The target is a PilZ domain-containing protein: MIEKRAAQRHRVFKGGTITFESSGISCTVRNMSAGGAAIDLDTPVTLPQSFTLSIARDDFVRNCRTVWRSDKRVGLAFVQ

The starting binder is a nanobody (VHH): DVQLVESGGGLVNPGGSLRLSCAASGRSISDQLMGWFRQAPGKEREFVVAIDWDGRTYDAVSLEGRFTISRDNAKNTVYLQINSLRPEDTAVYYCASTEDTDYDFGDTESGDFYWGQGTLVTVSS

Structure prediction before any mutation:
């Protein structure tokens, strides 16, 4: 687990898109910080370990890795 | 207030299995998300598994599915089954609960989590 001195997560409720390989799926971003996010998947699907999250309204695009998961909610860390 | 008491820790051999229990009191767990975390010596507390009020389970990706949570609402108790134990699983295991619907297991300081006192699991090397 990452040291807790990192930026606090904020509740945001924004629509986003998860992209990996040639697939794109919709999600809702529940909360977000500088280092990561928790997202809800609109359709139950298993994500790969690495993928891209985009939030079009914010021009936000980041590479991500999965840290914890279920068939609905996924915790991710931003890489780079 | 909810109070959580873990039990079942002890010394086990590598490759073995162990079942931990977390008895809750003060409130019913039926509307709580229940989770297990662990803290190895010199490391930060890390998420292991959780189960929500609808029975959906949540798993830490790095732990490769060796940890299974279950709940028994009638007994107000949750369990952690640990299989294929390895020396690196040595840690104090904590039970936690929350009613917060915006939970994030990577940032438990922002959520309203209640914590047990922990039970020590030691896997011999």
């Amino acid at each position: 687990m990452i040291e807790k001195r990192a930026a606090q997560r904020h509740r945001v409720f924004k629509g986003g898109t998860i992209t990996f390989e040639s697939s794109g799926i919709s999600c809702t971003v529940r909360n977000m910080s500088a280092g990561g996010a928790a997202i809800d998947l609109d359709t139950p699907v298993t994500l790969p370990q690495s993928f891209t999250l985009s939030i079009a309204r914010d021009d936000f695009v980041r590479n991500c890795r999965t840290v914890w998961r279920s068939d609905k909610r996924v915790g991710l860390a931003f890489v780079q | 207030d909810v109070q959580l008491v873990e039990s079942g820790g002890g010394l086990v051999n590598p490759g073995g299995s162990l079942r931990l229990s977390c008895a809750a009191s003060g409130r019913s767990i039926s509307d709580q998300l229940m989770g297990w975390f662990r803290q190895a010596p010199g490391k930060e507390r890390e998420f292991v598994v959780a189960i929500d009020w609808d029975g959906r389970t949540y798993d830490a990706v790095s732990l490769e599915g060796r940890f299974t949570i279950s709940r028994d609402n009638a007994k107000n108790t949750v369990y952690l089954q640990i299989n294929s134990l390895r020396p690196e699983d040595t840690a104090v295991y904590y039970c936690a609960s929350t009613e917060d619907t915006d939970y994030d297991f990577g940032d438990t300081e922002s959520g309203d989590f209640y914590w047990g006192q922990g039970t020590l699991v030691t896997v011999s090397s």

The site combines target strands and loops rich in positive charge, including Arg9, Arg11, Arg30 and Arg73, with the aromatic side chain of Trp68. The nanobody's CDR2 and nearby framework lie along target residues Thr66 to Lys72, while its acidic CDR3 reaches across the arginines. Numbering is sequential along each chain and follows no antibody scheme.

Every structure and outcome here is computed, and none is measured. Each mutant is made from and compared with the reference, meaning the best design so far.

## Mutant 1: positions 100, 102 and 104

This mutant has glutamine in place of Asp100, asparagine in place of Asp102 and tyrosine in place of Asp104. These CDR3 aspartates form salt bridges with the target: Asp100 with Arg11, Asp102 with Arg11 and Arg30, and Asp104 with Arg9. Following the swaps, predicted binding is reduced. No reliable pose emerges, but removing so much negative charge opposite arginines is a plausible cause.

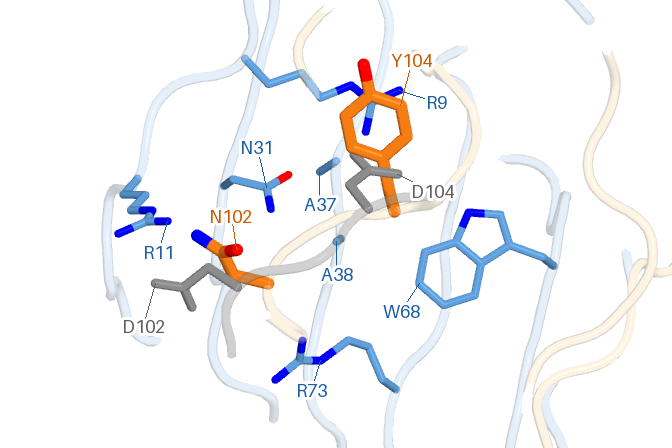
Tyrosine in place of Asp104 and asparagine in place of Asp102 are overlaid on the reference pose near target Arg9, Arg11 and Asn31, with old side chains gray, new ones orange and target residues blue. In every panel, a dashed line is a polar contact in that particular model; some don't hold up in repeat predictions, and the text doesn't count them.

## Mutant 2: positions 101 and 104

Isoleucine in place of Thr101, whose backbone hydrogen-bonds to target Arg73, accompanies tyrosine in place of Asp104, the partner of target Arg9. The change hurts predicted binding. The binder cannot be placed confidently. Tyrosine at 104, shared with the first mutant, may be too bulky beside target Ala38.

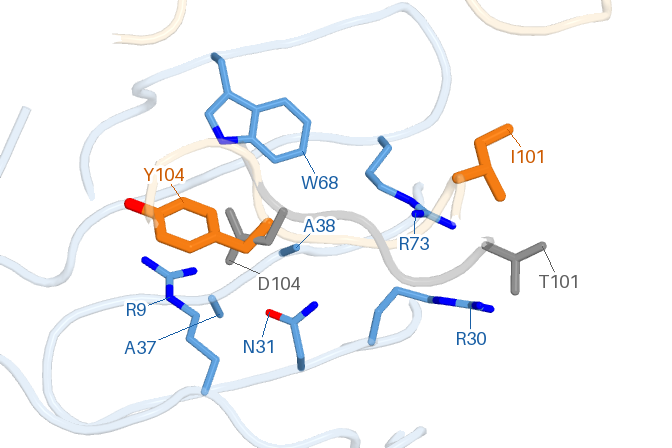
Tyrosine in place of Asp104 and isoleucine in place of Thr101 are overlaid near target Arg9, Ala38 and Arg73.

## Mutant 3: positions 56, 99 and 101

The swaps are lysine in place of Arg56, proline in place of Glu99 and glycine in place of Thr101. Arg56, in CDR2, rests against target Ser70 and Lys72 and pairs with Asp71. Glu99 has no stable contact, and Thr101 bonds to target Arg73. With these in place, the target is predicted to be engaged worse than by the reference. The geometry is uncertain, though proline and glycine could both disturb CDR3's shape.

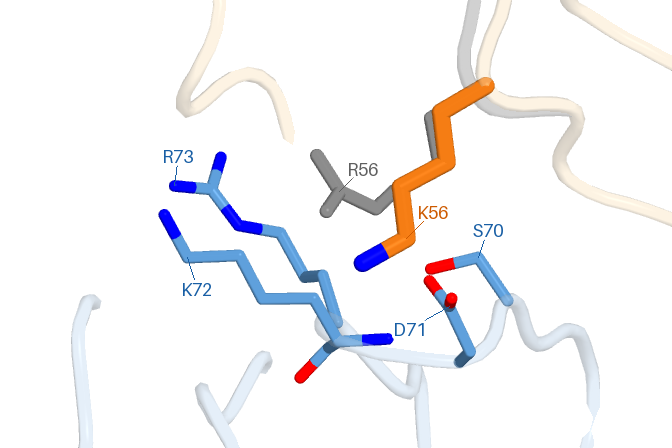
Lysine in place of Arg56 is overlaid near target Ser70, Asp71 and Lys72.

## Mutant 4: positions 56, 106 and 110

Lysine in place of Arg56 now comes with proline in place of Gly106 and aspartate in place of Ser110. The latter two positions only graze target Trp68 and Arg9, respectively. Following these swaps, computed binding is reduced. Without a dependable pose, a stiffened CDR3 and a weaker pairing with target Asp71 both remain possible.

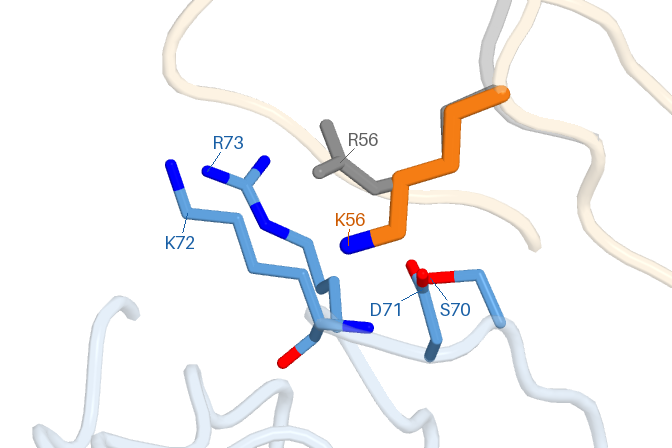
Lysine in place of Arg56 is overlaid beside target Ser70 through Arg73.

## Mutant 5: positions 58 and 103

This mutant carries lysine in place of Tyr58 and phenylalanine in place of Tyr103. Tyr58, in CDR2, lies against target Trp68 and Ser70, and Tyr103 against target Arg73. The change is predicted to hurt binding severely. The new contacts are unresolved, but trading a ring for a positive charge near a basic surface is the likelier cause.

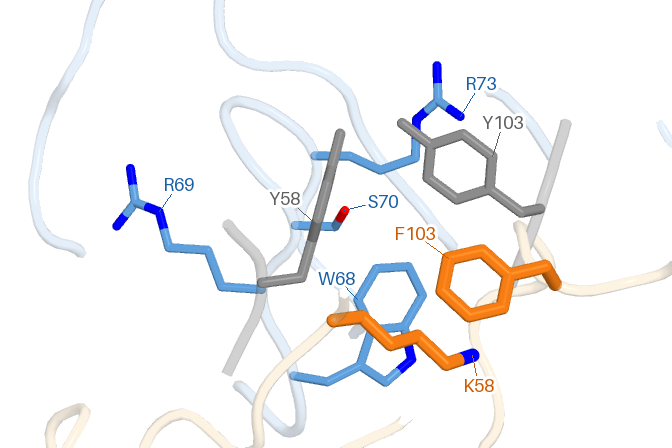
Lysine in place of Tyr58 and phenylalanine in place of Tyr103 appear with target Trp68, Ser70 and Arg73.

## Mutant 6: positions 58, 100 and 103

Glutamate goes in place of both Tyr58 and Asp100, with phenylalanine again in place of Tyr103. The old residues meet target Trp68, Arg11 and Arg73, respectively. With these swaps, modelled engagement is far worse than the reference's. No trustworthy pose results. Both charges at 58 now accompany large losses, suggesting that the missing ring matters.

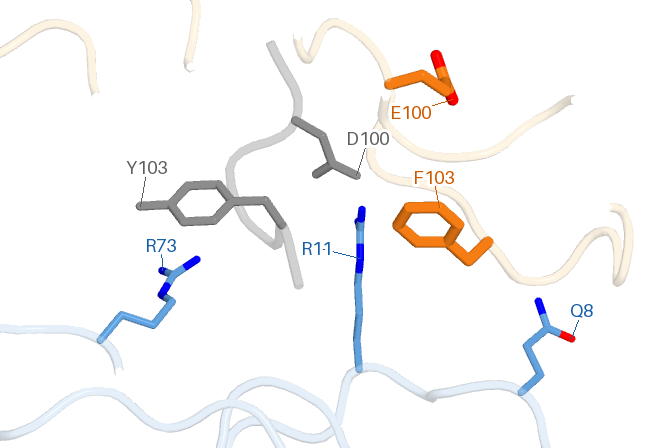
Phenylalanine in place of Tyr103 and glutamate in place of Asp100 are overlaid near target Gln8, Arg11 and Arg73.

## Mutant 7: positions 56 and 105

Lysine in place of Arg56, the partner of target Asp71, is paired with tyrosine in place of Phe105, which leans on target Trp68. Following both swaps, expected binding is reduced. The pose is again unsettled. Every mutant with Lys56 loses ground, so arginine's broad charged tip may suit Asp71 better, although that swap is never tested alone.

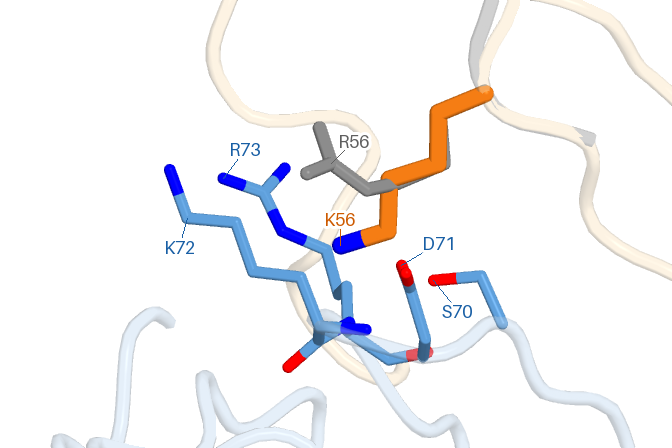
Lysine in place of Arg56 is overlaid next to target Asp71 and its neighbours.

## Mutant 8: position 103

The only swap is phenylalanine in place of Tyr103, whose ring rests on target Arg73. The change helps predicted binding, and this mutant becomes the reference. Phe103 keeps the packing and adds a backbone hydrogen bond to Arg73, perhaps because dropping the hydroxyl lets the loop settle closer. The losses in mutants 5 and 6 therefore probably come from their other swaps.

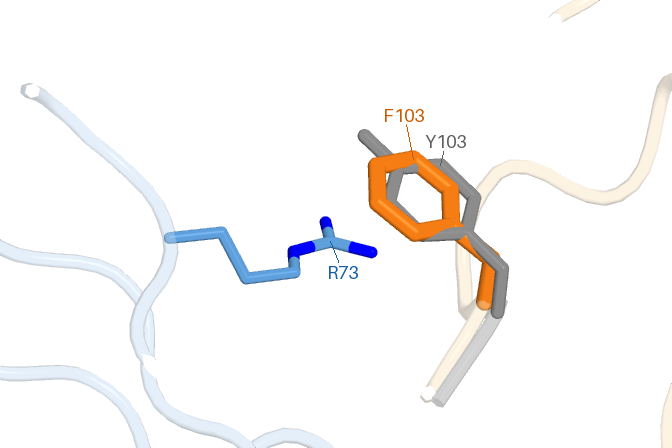
Phenylalanine in place of Tyr103 appears beside target Arg73.

## Mutant 9: position 58

Leucine in place of Tyr58 changes the side chain lying against target Trp68 and Ser70. With leucine there, the target is predicted to be engaged far worse than by the reference. No convincing pose is available, but this isolates the position. Hydrophobicity alone seems insufficient, and Trp68 probably needs a flat aromatic partner here.

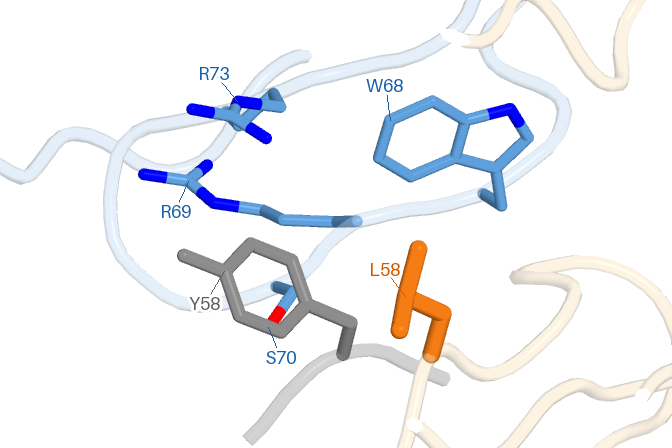
Leucine in place of Tyr58 appears with target Trp68, Arg69 and Ser70.

## Mutant 10: positions 104 and 106

Asparagine goes in place of both Asp104 and Gly106. Asp104 touches target Ala38 and forms a salt bridge with Arg9, while Gly106 just brushes target Trp68. Following the swaps, predicted binding is enhanced, and both carry forward in the reference.

Asn104 gives up the salt bridge, stays against target Ala38 and hydrogen-bonds to target Asn31. Asn106 contacts target Val67 and hydrogen-bonds to Trp68. These small amides, which can both donate and accept hydrogen bonds, may repay the lost charge, though neither can be credited separately.

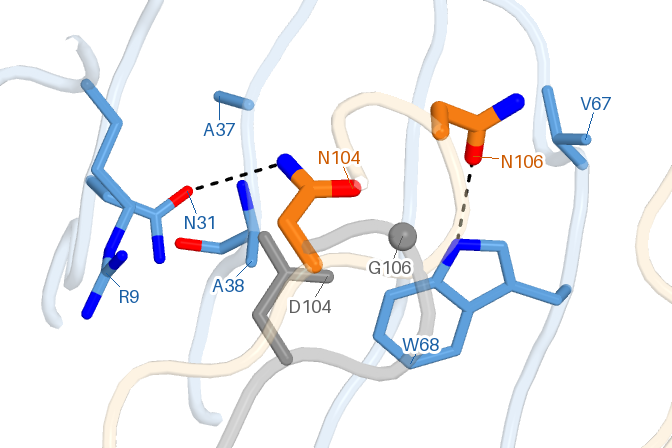
Asparagines in place of Asp104 and Gly106 appear with target Asn31, Ala38, Val67 and Trp68.

## Mutant 11: positions 102 and 105

This mutant has tyrosine in place of Asp102 and aspartate in place of Phe105. Asp102 bridges target Arg11 and Arg30 and touches Phe13, while Phe105 sits against target Trp68. The change greatly hurts computed binding. The resulting arrangement is unclear, but it probably sacrifices both charge pairing and aromatic packing.

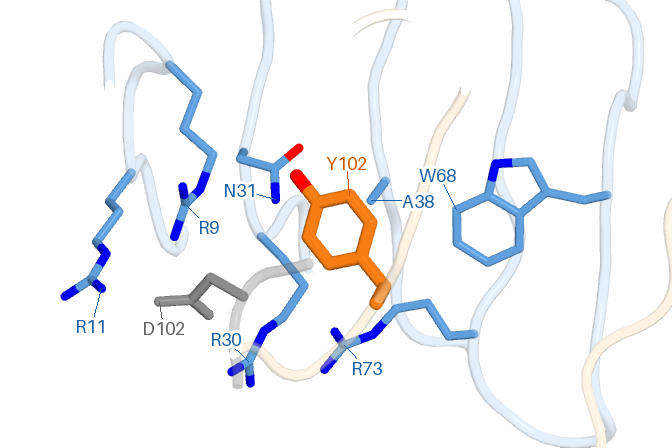
Tyrosine in place of Asp102 is overlaid near target Arg11, Arg30 and Asn31.

## Mutant 12: position 111

Serine goes in place of Gly111, a CDR3 residue that skims target Arg9. With serine there, the target is predicted to be engaged about as well as by the reference, which stays unchanged. Ser111 finds no lasting contact, and binder Asp102 loses its packing against target Phe13 at little apparent cost.

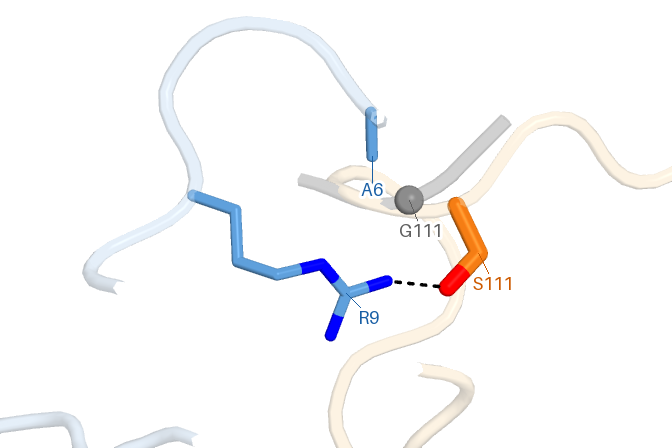
Serine in place of Gly111 appears with target Ala6 and Arg9.

## Mutant 13: positions 28, 107 and 113

The swaps are alanine in place of Ser28 in CDR1, tyrosine in place of Asp107 and tryptophan in place of Phe113. Asp107 lightly touches target Arg9 and Ser33, and the others make no consistent contact. Following the swaps, modelled binding is enhanced, making this the reference.

Tyr107 packs against target Arg9, while Ala28 and Trp113 still have no stable partner on the target. An aromatic ring against arginine is the likeliest explanation, but indirect effects from the other swaps remain possible.

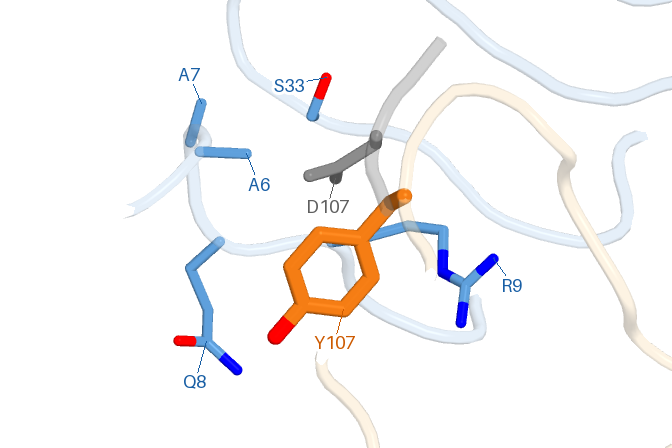
Tyrosine in place of Asp107 appears with target Gln8, Arg9 and Ser33.

## Mutant 14: positions 103, 106 and 107

This mutant has tryptophan in place of Phe103, valine in place of Asn106 and glutamate in place of Tyr107. The old residues engage target Arg73, Trp68 and Arg9, respectively. The change sharply hurts predicted binding.

The binder shifts. Trp103 leaves target Arg73, Val106 touches target Val67 without the hydrogen bond to Trp68, and Glu107 bonds to target Ser33 and Gly35. Binder Arg56 loses target Asp71 and approaches the like-charged Arg73. A new salt bridge from binder Glu99 to target Lys4 apparently cannot compensate.

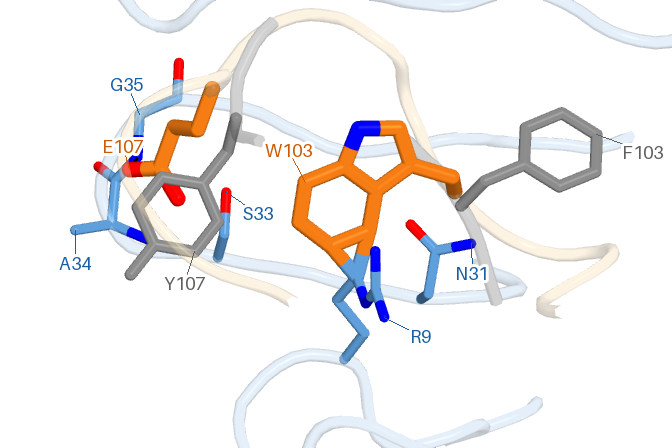
Glutamate in place of Tyr107 and tryptophan in place of Phe103 appear with the reference overlaid, near target Arg9, Ser33 and Gly35.

## Mutant 15: positions 100 and 112

Glutamine goes in place of both Asp100, which forms a salt bridge with target Arg11, and Asp112, which only grazes it. With both in place, computed engagement is far worse than the reference's. Neither glutamine holds a target contact, and binder Arg56 and Val61 lose some packing. Removing negative charge near Arg11 probably loosens the wider interface.

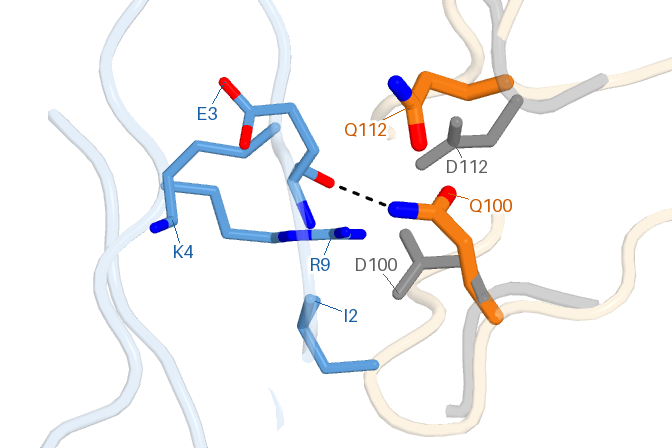
Glutamines in place of Asp100 and Asp112 appear with the reference overlaid, near target Glu3, Lys4 and Arg9.

## Mutant 16: positions 100 and 105

Proline in place of Asp100, the partner of target Arg11, comes with tryptophan in place of Phe105, which contacts target Trp68. Following these swaps, predicted binding is greatly reduced.

Pro100 holds no contact, and Trp105 moves to target Gly35, Gly36, Ala37 and Gly75, hydrogen-bonding to Ser33. The binder repositions, and its Arg56 loses the salt bridge with target Asp71. The lost charge, the larger ring or both could be responsible.

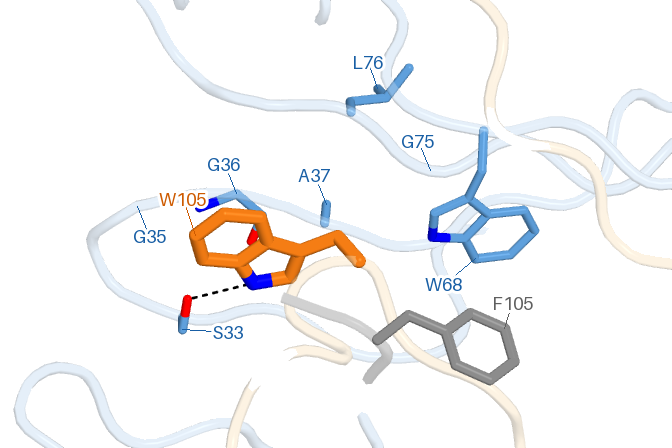
Tryptophan in place of Phe105 appears with the reference overlaid, near target Ser33, Gly35, Ala37 and Trp68.

## The best design and what the target favors

Mutant 13 is the best design overall: DVQLVESGGGLVNPGGSLRLSCAASGRAISDQLMGWFRQAPGKEREFVVAIDWDGRTYDAVSLEGRFTISRDNAKNTVYLQINSLRPEDTAVYYCASTEDTDFNFNYTESGDWYWGQGTLVTVSS

It carries Ala28, Phe103, Asn104, Asn106, Tyr107 and Trp113. Its predicted binding is far better than the starting design's, with moderate confidence in the modelled interface.

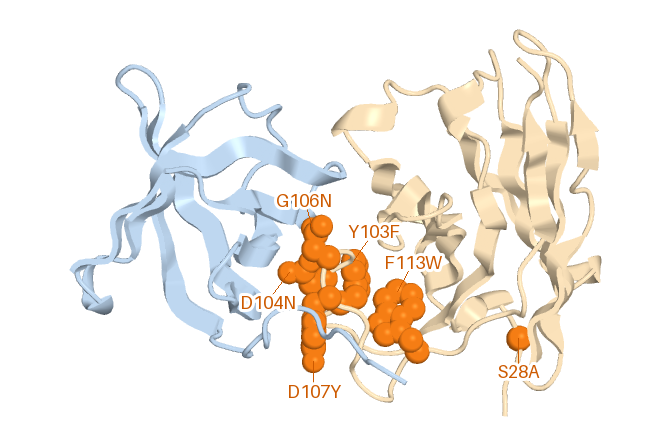
The final complex shows the target in pale blue and the binder in pale orange, with side chains that differ from the start as orange spheres.

The predictions favor surrounding target Trp68 with the binder's aromatic Phe47, Tyr58 and Phe105, with the clearest evidence for Tyr58. Alongside them, binder Asp59 and Val61 make backbone hydrogen bonds to target Arg69 and Val67, and binder Arg56 pairs with target Asp71. Positions 47, 59 and 61 remain untested.

In CDR3, they favor aspartates at 100 and 102 facing target Arg11 and Arg30, and phenylalanine at 103 against target Arg73. Small amides at 104 and 106 and tyrosine at 107 also appear suitable, on evidence from combined swaps.

They argue against a non-aromatic residue at 58. Less certainly, because these swaps come in combinations, they disfavor neutralizing 100 or 102, lysine at 56, tyrosine at 104, prolines in CDR3, and tryptophan at 103 or 105.